# Nanobody designs against fluoroacetyl-CoA thioesterase

The target is fluoroacetyl-CoA thioesterase from the Terrabacteria group.

Target sequence: MDRQLNVGIQGEARLTVDESNTAIAHGSGTVSVLATPALIALLENAAQNSVAPFLEAGNTTVGTMVNIKHLAATPVGLNVVAVSRLTELDGRRLVFEVEARDEVEVVATGVHERFIIKADSFMKRAANKSKS

Starting nanobody, numbered sequentially along the chain: QVQLVETGGGSVQAGDSLTLSCAASERISSFSWMGWYRQVPGKEREPVAALSSSGTIKNYADSVEGRFTISRDNAKNTMYLRMSSLKPEDTAVYYCAASRWSPGSGEFAYWGQGTQVTVSS

A model of the two together, with the target as the first chain:
Amino acid sequence: MDRQLNVGIQGEARLTVDESNTAIAHGSGTVSVLATPALIALLENAAQNSVAPFLEAGNTTVGTMVNIKHLAATPVGLNVVAVSRLTELDGRRLVFEVEARDEVEVVATGVHERFIIKADSFMKRAANKSKS
Amino acid sequence: QVQLVETGGGSVQAGDSLTLSCAASERISSFSWMGWYRQVPGKEREPVAALSSSGTIKNYADSVEGRFTISRDNAKNTMYLRMSSLKPEDTAVYYCAASRWSPGSGEFAYWGQGTQVTVSS
Repeated sequence: MDRQLNVGIQGEARLTVDESNTAIAHGSGTVSVLATPALIALLENAAQNSVAPFLEAGNTTVGTMVNIKHLAATPVGLNVVAVSRLTELDGRRLVFEVEARDEVEVVATGVHERFIIKADSFMKRAANKSKS
Repeated sequence: QVQLVETGGGSVQAGDSLTLSCAASERISSFSWMGWYRQVPGKEREPVAALSSSGTIKNYADSVEGRFTISRDNAKNTMYLRMSSLKPEDTAVYYCAASRWSPGSGEFAYWGQGTQVTVSS
């Protein structure tokens, strides 16, 4: 689609585990470790930021699939780094390999898909659901 | 208010090198990404290079891969574009840009005013 957007583009995102991103805080568990939803958000952030600079003006991406395994717990106080690599580019469909590590080990791996959209048109369609 | 200021543009001959600077009014590590764009009159602005928030991931457009290097200096709050082996096709106004995302506000992009680079054959 866009000549400047190529397979092999990489991204990253980082967080420090704190009380705001634990399973307790997200309502997804009862222990003080990094919540799976927060980890998924970090993986999405890495992928989104990797391609955003190379999109046509007015375009962005939205997440369409997340298929990851959360392999290990990370306690409050440790850092987590998510990385992404664009592995397929099929029209507006983007496929990423994603991985996260804490300071000790790999804590997540998987595949993530995003779709390129025109932000204004996308938001208009979404907002129309509120008009009924 | 975030300000981005480009410097270092000018006129050079094909094969020369030139380094552009982008000074930011806020800490550059606070952006989700920073990058360089260029625009030839009558054409759309195109991406040149981008840098992740930590500065460890660097991505380039195909047309500049191997010739341009993006980097940053956190202490000087400045991003750079080192352009080597310049070609007449690299003639453009070069813009720096940065993006920040926040949960309450969404994504917000900031742009510099641009600096002219002219490459003569």

Nothing here is measured: every structure and every effect on binding is a computed prediction.

## Design 1: A50Y

The binder's Ala50, in CDR2, rests against the target's helical residues Pro53 and Phe54. For binding to the target, A50Y is predicted to be very harmful, so the start remains the working design. The variant has no reliable pose. A site that fits a methyl group probably lacks room for a tyrosine ring.

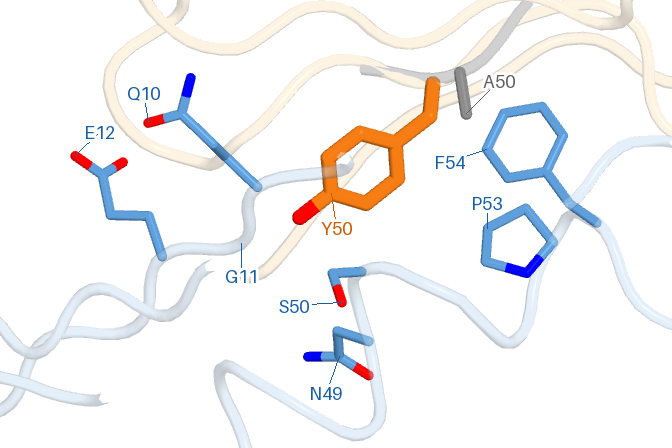
A50Y near the target's Pro53 and Phe54, with the old side chain gray, the new one orange and target residues blue. Each close-up shows one of several predicted models, with close polar atoms joined by dashes; the discussion ignores those that don't recur across predictions.

## Design 2: S32I/S54D

The binder's Ser32, in CDR1, grazes the target's Asn49. Its Ser54, in CDR2, hydrogen-bonds to the target's Glu12 and lies against Arg14. Given S32I/S54D, the variant is expected to fall far short of the working design in binding. No dependable placement emerges. Aspartate beside Glu12 could be repelled, though the isoleucine may also contribute.

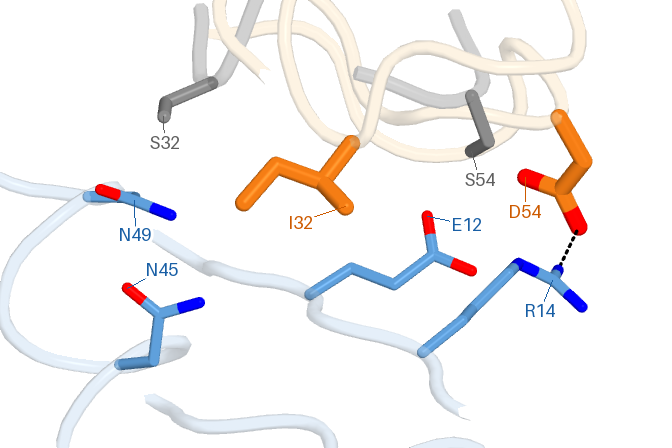
S32I/S54D with the target's Glu12, Arg14, Asn45 and Asn49.

## Design 3: I57K

The binder's Ile57, in CDR2, lies across the target's strand at Gln10, Gly11 and Glu12. With I57K present, the binder's modelled hold loosens sharply, and its position becomes uncertain. Glycine leaves the strand's backbone exposed, and a branched, nonpolar side chain probably covers that surface better than a flexible, charged one.

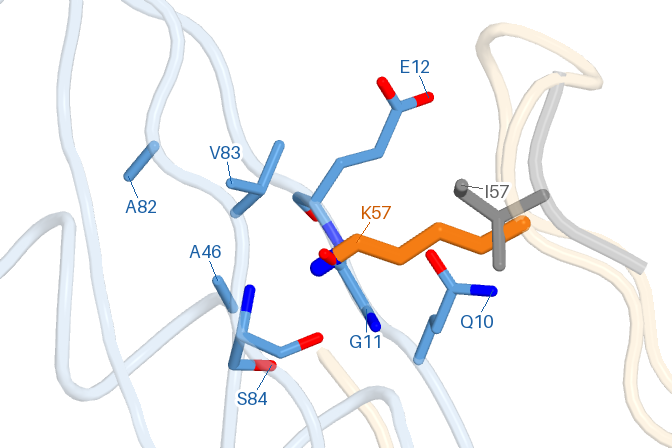
I57K, laid onto the earlier design's pose, near the target's Gln10, Gly11, Glu12 and Val83.

## Design 4: F108R

The binder's Phe108, in CDR3, has no lasting contact with the target. The prediction for F108R reads: probably a better binder. The variant becomes the working design. Arg108 makes no lasting contact either, so the contacts do not explain the gain.

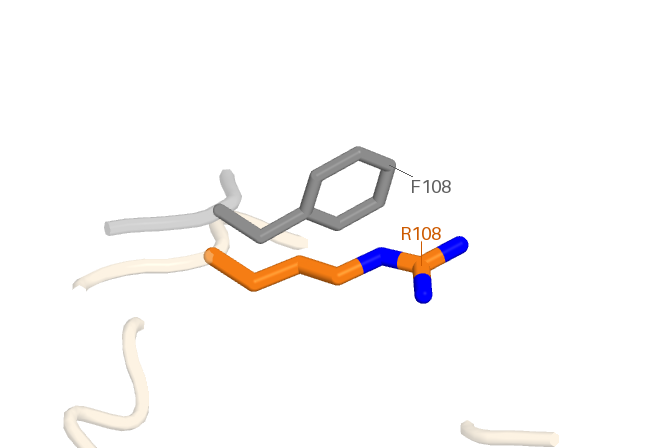
F108R, with no target residue close enough to be drawn.

## Design 5: G55R/N59Y

Both positions are in the binder's CDR2. Gly55 has no regular partner, while Asn59 sits against the target's Ile9 and Phe54 and hydrogen-bonds to the backbone of Gln10. For binding, G55R/N59Y is computed to be severely harmful, and it is dropped. The model cannot place the variant with confidence. Tyrosine may disrupt the amide's backbone bond, or losing glycine may strain the loop.

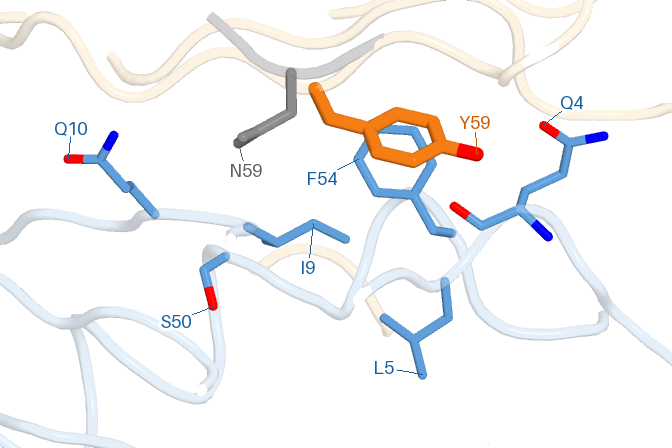
N59Y, laid onto the earlier design's pose, near the target's Ile9, Gln10 and Phe54.

## Design 6: S32D/T56P

The binder's Ser32 brushes the target's Asn49, and Thr56, in CDR2, hydrogen-bonds to the target's Glu12. Given S32D/T56P, the variant is expected to roughly equal the working design in binding, and it is not adopted. Asp32 still only brushes Asn49, and Pro56 rests against Glu12. The binder's Ser54 loses a hydrogen bond to Glu12 but gains a backbone one with the target's Arg14, which may compensate.

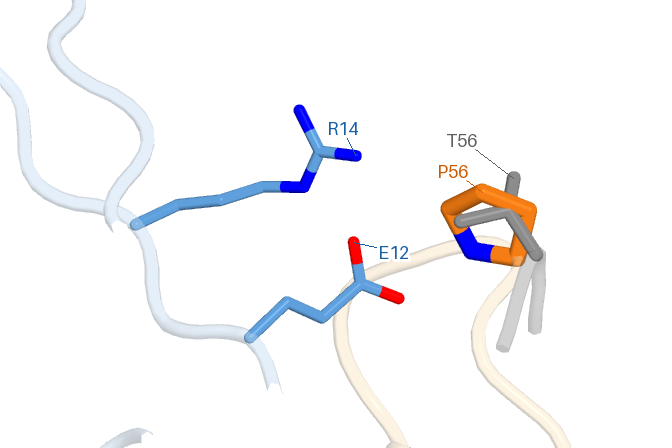
T56P with the target's Glu12 and Arg14.

## Design 7: W33F/S52D

The binder's Trp33, in CDR1, leans on the target's Asn49 and Pro53. Its Ser52, in CDR2, touches and hydrogen-bonds to the target's Glu12. Provided W33F/S52D is present, the predicted hold weakens greatly. No convincing complex results. The smaller ring may cover less of the helical surface, and aspartate may repel Glu12, but the two effects cannot be separated.

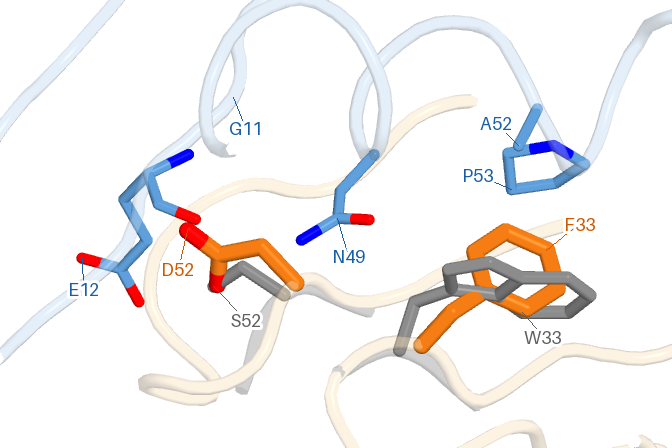
W33F/S52D, laid onto the earlier design's pose, near the target's Glu12, Asn49, Ala52 and Pro53.

## Design 8: I57V/N59D

The binder's Ile57 covers the target's Gln10 to Glu12, and Asn59 contacts the target's Ile9, Phe54 and Gln10 backbone. The forecast for I57V/N59D: probably a much worse binder. Its pose is unresolved. Both replacements are modest in shape, but valine offers less packing surface, and aspartate trades a hydrogen-bond donor for a charge beside nonpolar residues. Either could matter.

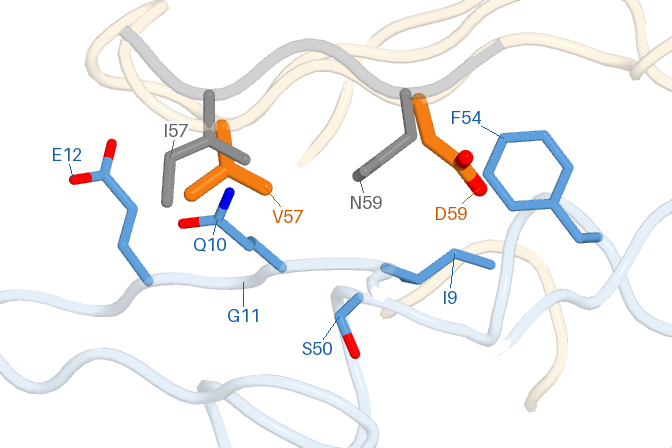
I57V/N59D, laid onto the earlier design's pose, near the target's Ile9 to Glu12 and Phe54.

## Design 9: I57K

This replacement returns, now in a binder carrying Arg108, where Ile57 still spans the target's Gln10 to Glu12. For binding, I57K is again predicted to be very harmful, and the working design stands. There is no trustworthy pose. Any attraction between lysine and Glu12 apparently fails to make up for isoleucine's fit.

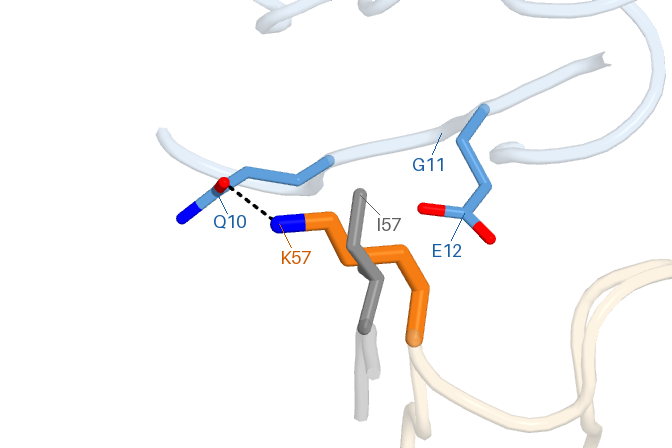
I57K with the target's Gln10, Gly11 and Glu12.

## Design 10: I28T/T56K

The binder's Ile28, in CDR1, makes no consistent contact, and Thr56 hydrogen-bonds to the target's Glu12. Given I28T/T56K, the variant is expected to bind about as well as the working design, which stays in place. Thr28 also has no steady partner, and Lys56 comes near the like charge of the target's Arg14. Together with design 6, this suggests that Thr56's hydrogen bond is dispensable.

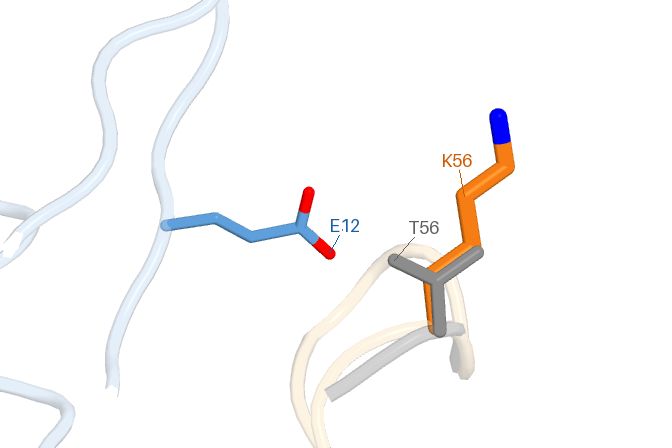
T56K with the target's Glu12.

## Design 11: W33L/I57Y

The binder's Trp33 meets the target's Asn49 and Pro53, while Ile57 meets the strand from Gln10 to Glu12. With W33L/I57Y present, the computed hold loosens drastically. The binder finds no well-defined position. Leucine may be too small for the first site, or tyrosine too bulky for the second.

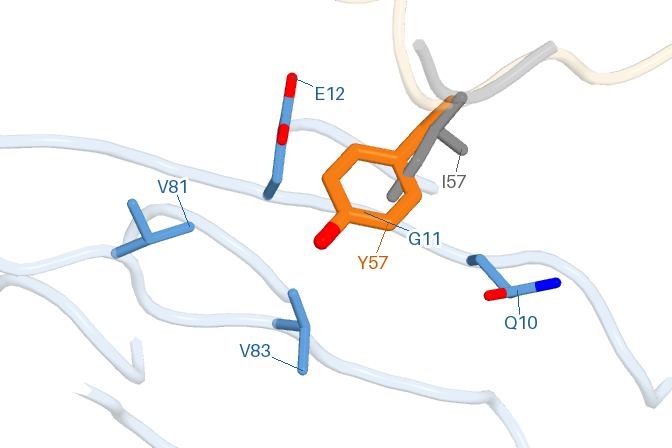
I57Y, laid onto the earlier design's pose, near the target's Gln10 to Glu12, Val81 and Val83.

## Design 12: S52G/I57T

The binder's Ser52 hydrogen-bonds to the target's Glu12, and Ile57 rests on Gln10 to Glu12. The predicted verdict on S52G/I57T: probably a far weaker binder. The arrangement of the complex is uncertain. Threonine keeps isoleucine's branching but is shorter and more polar, which fits the trouble seen in every variant at position 57. Losing the serine hydroxyl may add to it.

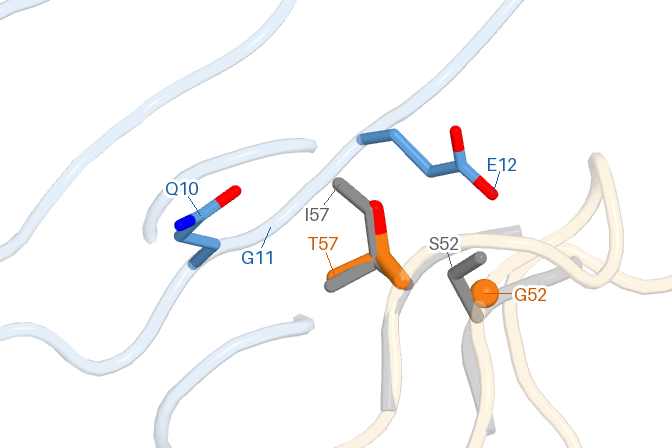
S52G/I57T with the target's Gln10, Gly11 and Glu12.

## Design 13: S54D/E107R

The binder's Ser54 hydrogen-bonds to the target's Glu12 through both backbone and side chain. Glu107, in CDR3, skims the target's Gln48. For binding, S54D/E107R is modelled as strongly harmful, and it is set aside.

Asp54 presses against the like charge of Glu12. The binder's Ser52 and Thr56 lose their hydrogen bonds to that glutamate, although Ser53 gains a backbone one. Arg107 only skims Gln48 and Asn49. Repulsion at position 54 is the likelier cause, consistent with design 2, but it is not tested alone.

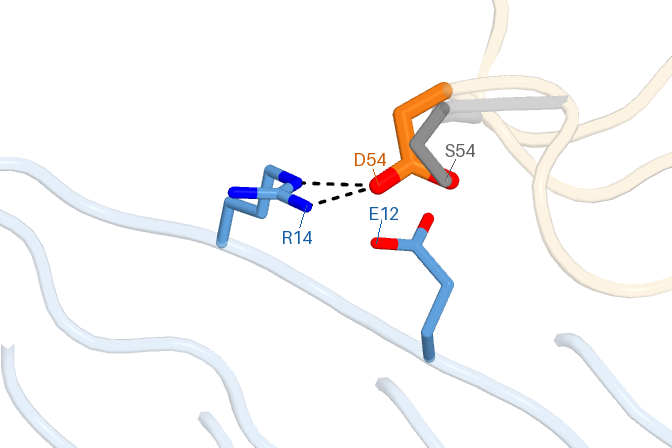
S54D with the target's Glu12 and Arg14.

## Design 14: S52G/S53Y

In the binder's CDR2, Ser52 touches and hydrogen-bonds to the target's Glu12, which Ser53 hardly reaches. Given S52G/S53Y, the variant is expected to surpass the working design in binding, and it takes over that role.

Tyr53 lies along the target's Glu12, Ala13 and Arg14 and forms a backbone hydrogen bond with Glu12. Gly52 keeps only a faint contact. The binder's Thr56 loses its bond to Glu12, while Ser29, in CDR1, gains a backbone hydrogen bond with Arg14. Broader coverage of the strand plausibly outweighs the lost bonds, and glycine may help the loop accommodate the ring. Neither replacement is isolated.

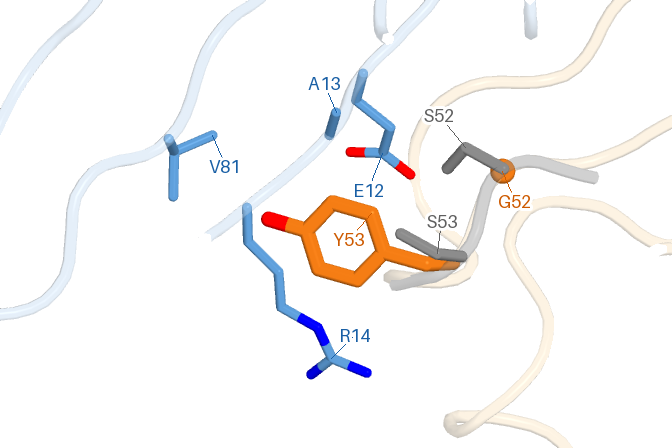
S52G/S53Y with the target's Glu12, Ala13, Arg14 and Val81.

## Design 15: S54N

The binder's Ser54 retains both of its hydrogen bonds to the target's Glu12. Provided S54N is present, the predicted hold slackens greatly, so serine stays.

Asn54 keeps only the backbone bond, and the binder's Ser29 loses its link to the target's Arg14. Even an uncharged replacement is costly, suggesting that size and hydroxyl placement matter here. Design 6 tolerates losing a Ser54 bond, so the missing bond alone may not explain this result.

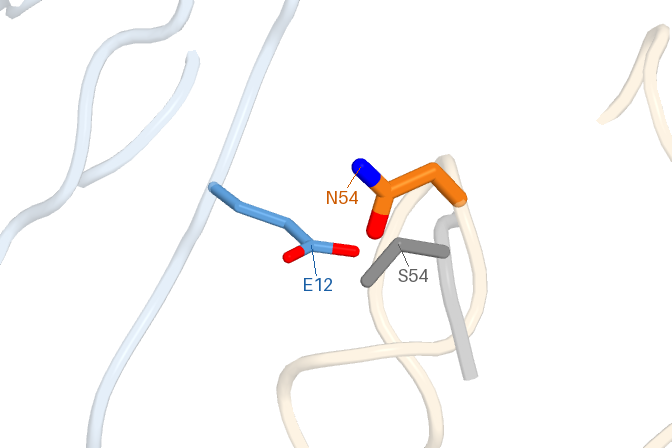
S54N with the target's Glu12.

## Design 16: E107Y/A109D

In the binder's CDR3, Glu107 lightly touches the target's Gln48 and Ala52, and Ala109 has no stable contact. The computed outlook for E107Y/A109D: probably a better binder. This is the new working design.

Tyr107 settles against the target's Gln48 and hydrogen-bonds to Asn49, while Asp109 has no steady partner. A ring with a hydroxyl seems well suited to these helical amides, though an indirect contribution from Asp109 cannot be excluded.

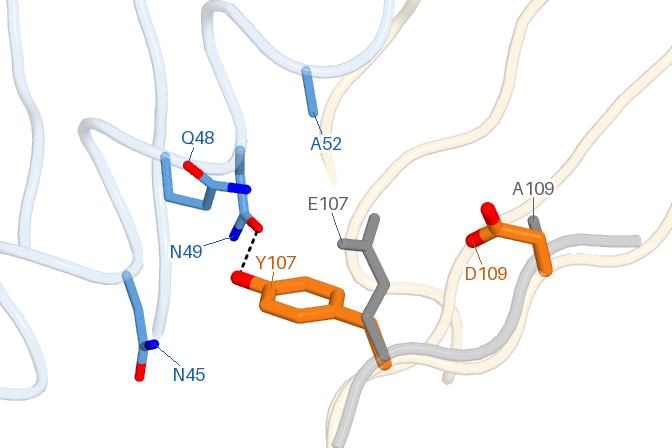
E107Y/A109D with the target's Asn45, Gln48, Asn49 and Ala52.

## Design 17: S54Y/N59L

The binder's Ser54 bonds to the target's Glu12, and Asn59 bonds to the Gln10 backbone while touching Ile9 and Phe54. For binding, S54Y/N59L is predicted to be highly detrimental, and it is discarded. No credible pose is found. Tyrosine may crowd the serine's site, and leucine, though close to asparagine in size, has no side-chain group for hydrogen bonding.

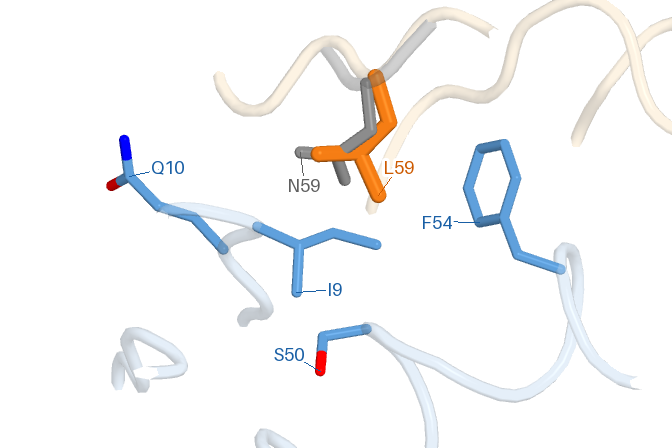
N59L, laid onto the earlier design's pose, near the target's Ile9, Gln10, Ser50 and Phe54.

## Design 18: Y53S/Y107G

The binder's Tyr53 covers the target's Glu12 to Arg14, and Tyr107 engages the target's Gln48 and Asn49. Given Y53S/Y107G, the variant is expected to bind far less well than the working design, which is retained.

Ser53 scarcely reaches Glu12, Gly107 has no lasting contact, and the binder's Ser29 loses its bond to Arg14. This supports a role for the tyrosines without showing how much each contributes.

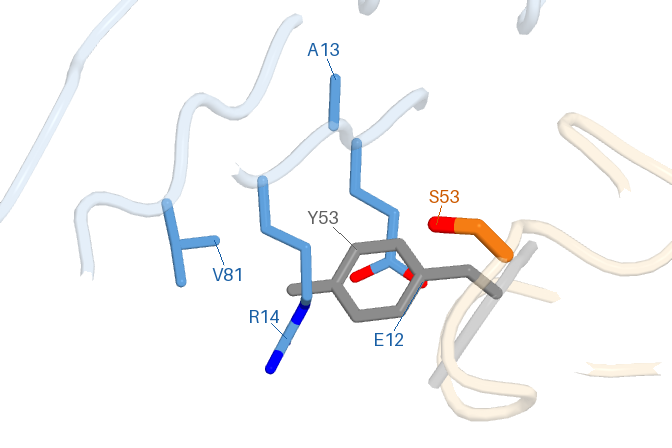
Y53S with the target's Glu12, Ala13, Arg14 and Val81.

## The resulting nanobody

Design 16 is the best overall, carrying S52G/S53Y/E107Y/F108R/A109D. It is predicted to bind far better than the start, with a confidently modelled interface.

Final sequence: QVQLVETGGGSVQAGDSLTLSCAASERISSFSWMGWYRQVPGKEREPVAALGYSGTIKNYADSVEGRFTISRDNAKNTMYLRMSSLKPEDTAVYYCAASRWSPGSGYRDYWGQGTQVTVSS

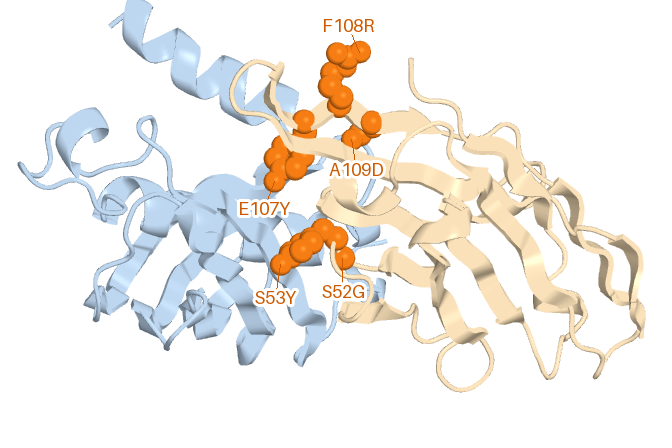
The final complex, with the target pale blue, the binder pale orange and side chains that differ from the start as orange spheres.

## What the predictions favor for this target

Along the target's strand from Ile9 to Arg14, the predictions favor a closely fitted CDR2. They favor the binder's Ile57 for nonpolar packing over Gly11, Ser54 for a small hydroxyl at Glu12, and Asn59 for an amide that bonds to the Gln10 backbone. Tyr53, introduced with Gly52, extends coverage to Arg14, which also bonds with the binder's Ser29 backbone.

On the target's helical surface, they favor the binder's small Ala50 against Pro53 and Phe54, the broad Trp33 ring over Asn49, Ala52 and Pro53, and Tyr107 at Gln48 and Asn49. The evidence for positions 33, 53, 59 and 107 comes only from paired replacements. The binder's framework adds contacts that no design varies: Tyr37 with the target's Pro53, Pro47 with Gln4 and Phe54, and Asp62 with Asn6. Arg108 is favored for reasons the contacts do not reveal, while positions 28 and 56 appear tolerant.

The predictions argue against bulk at the binder's position 50, larger side chains at 54, acidic residues facing the target's Glu12, and giving up Ile57 or Asn59.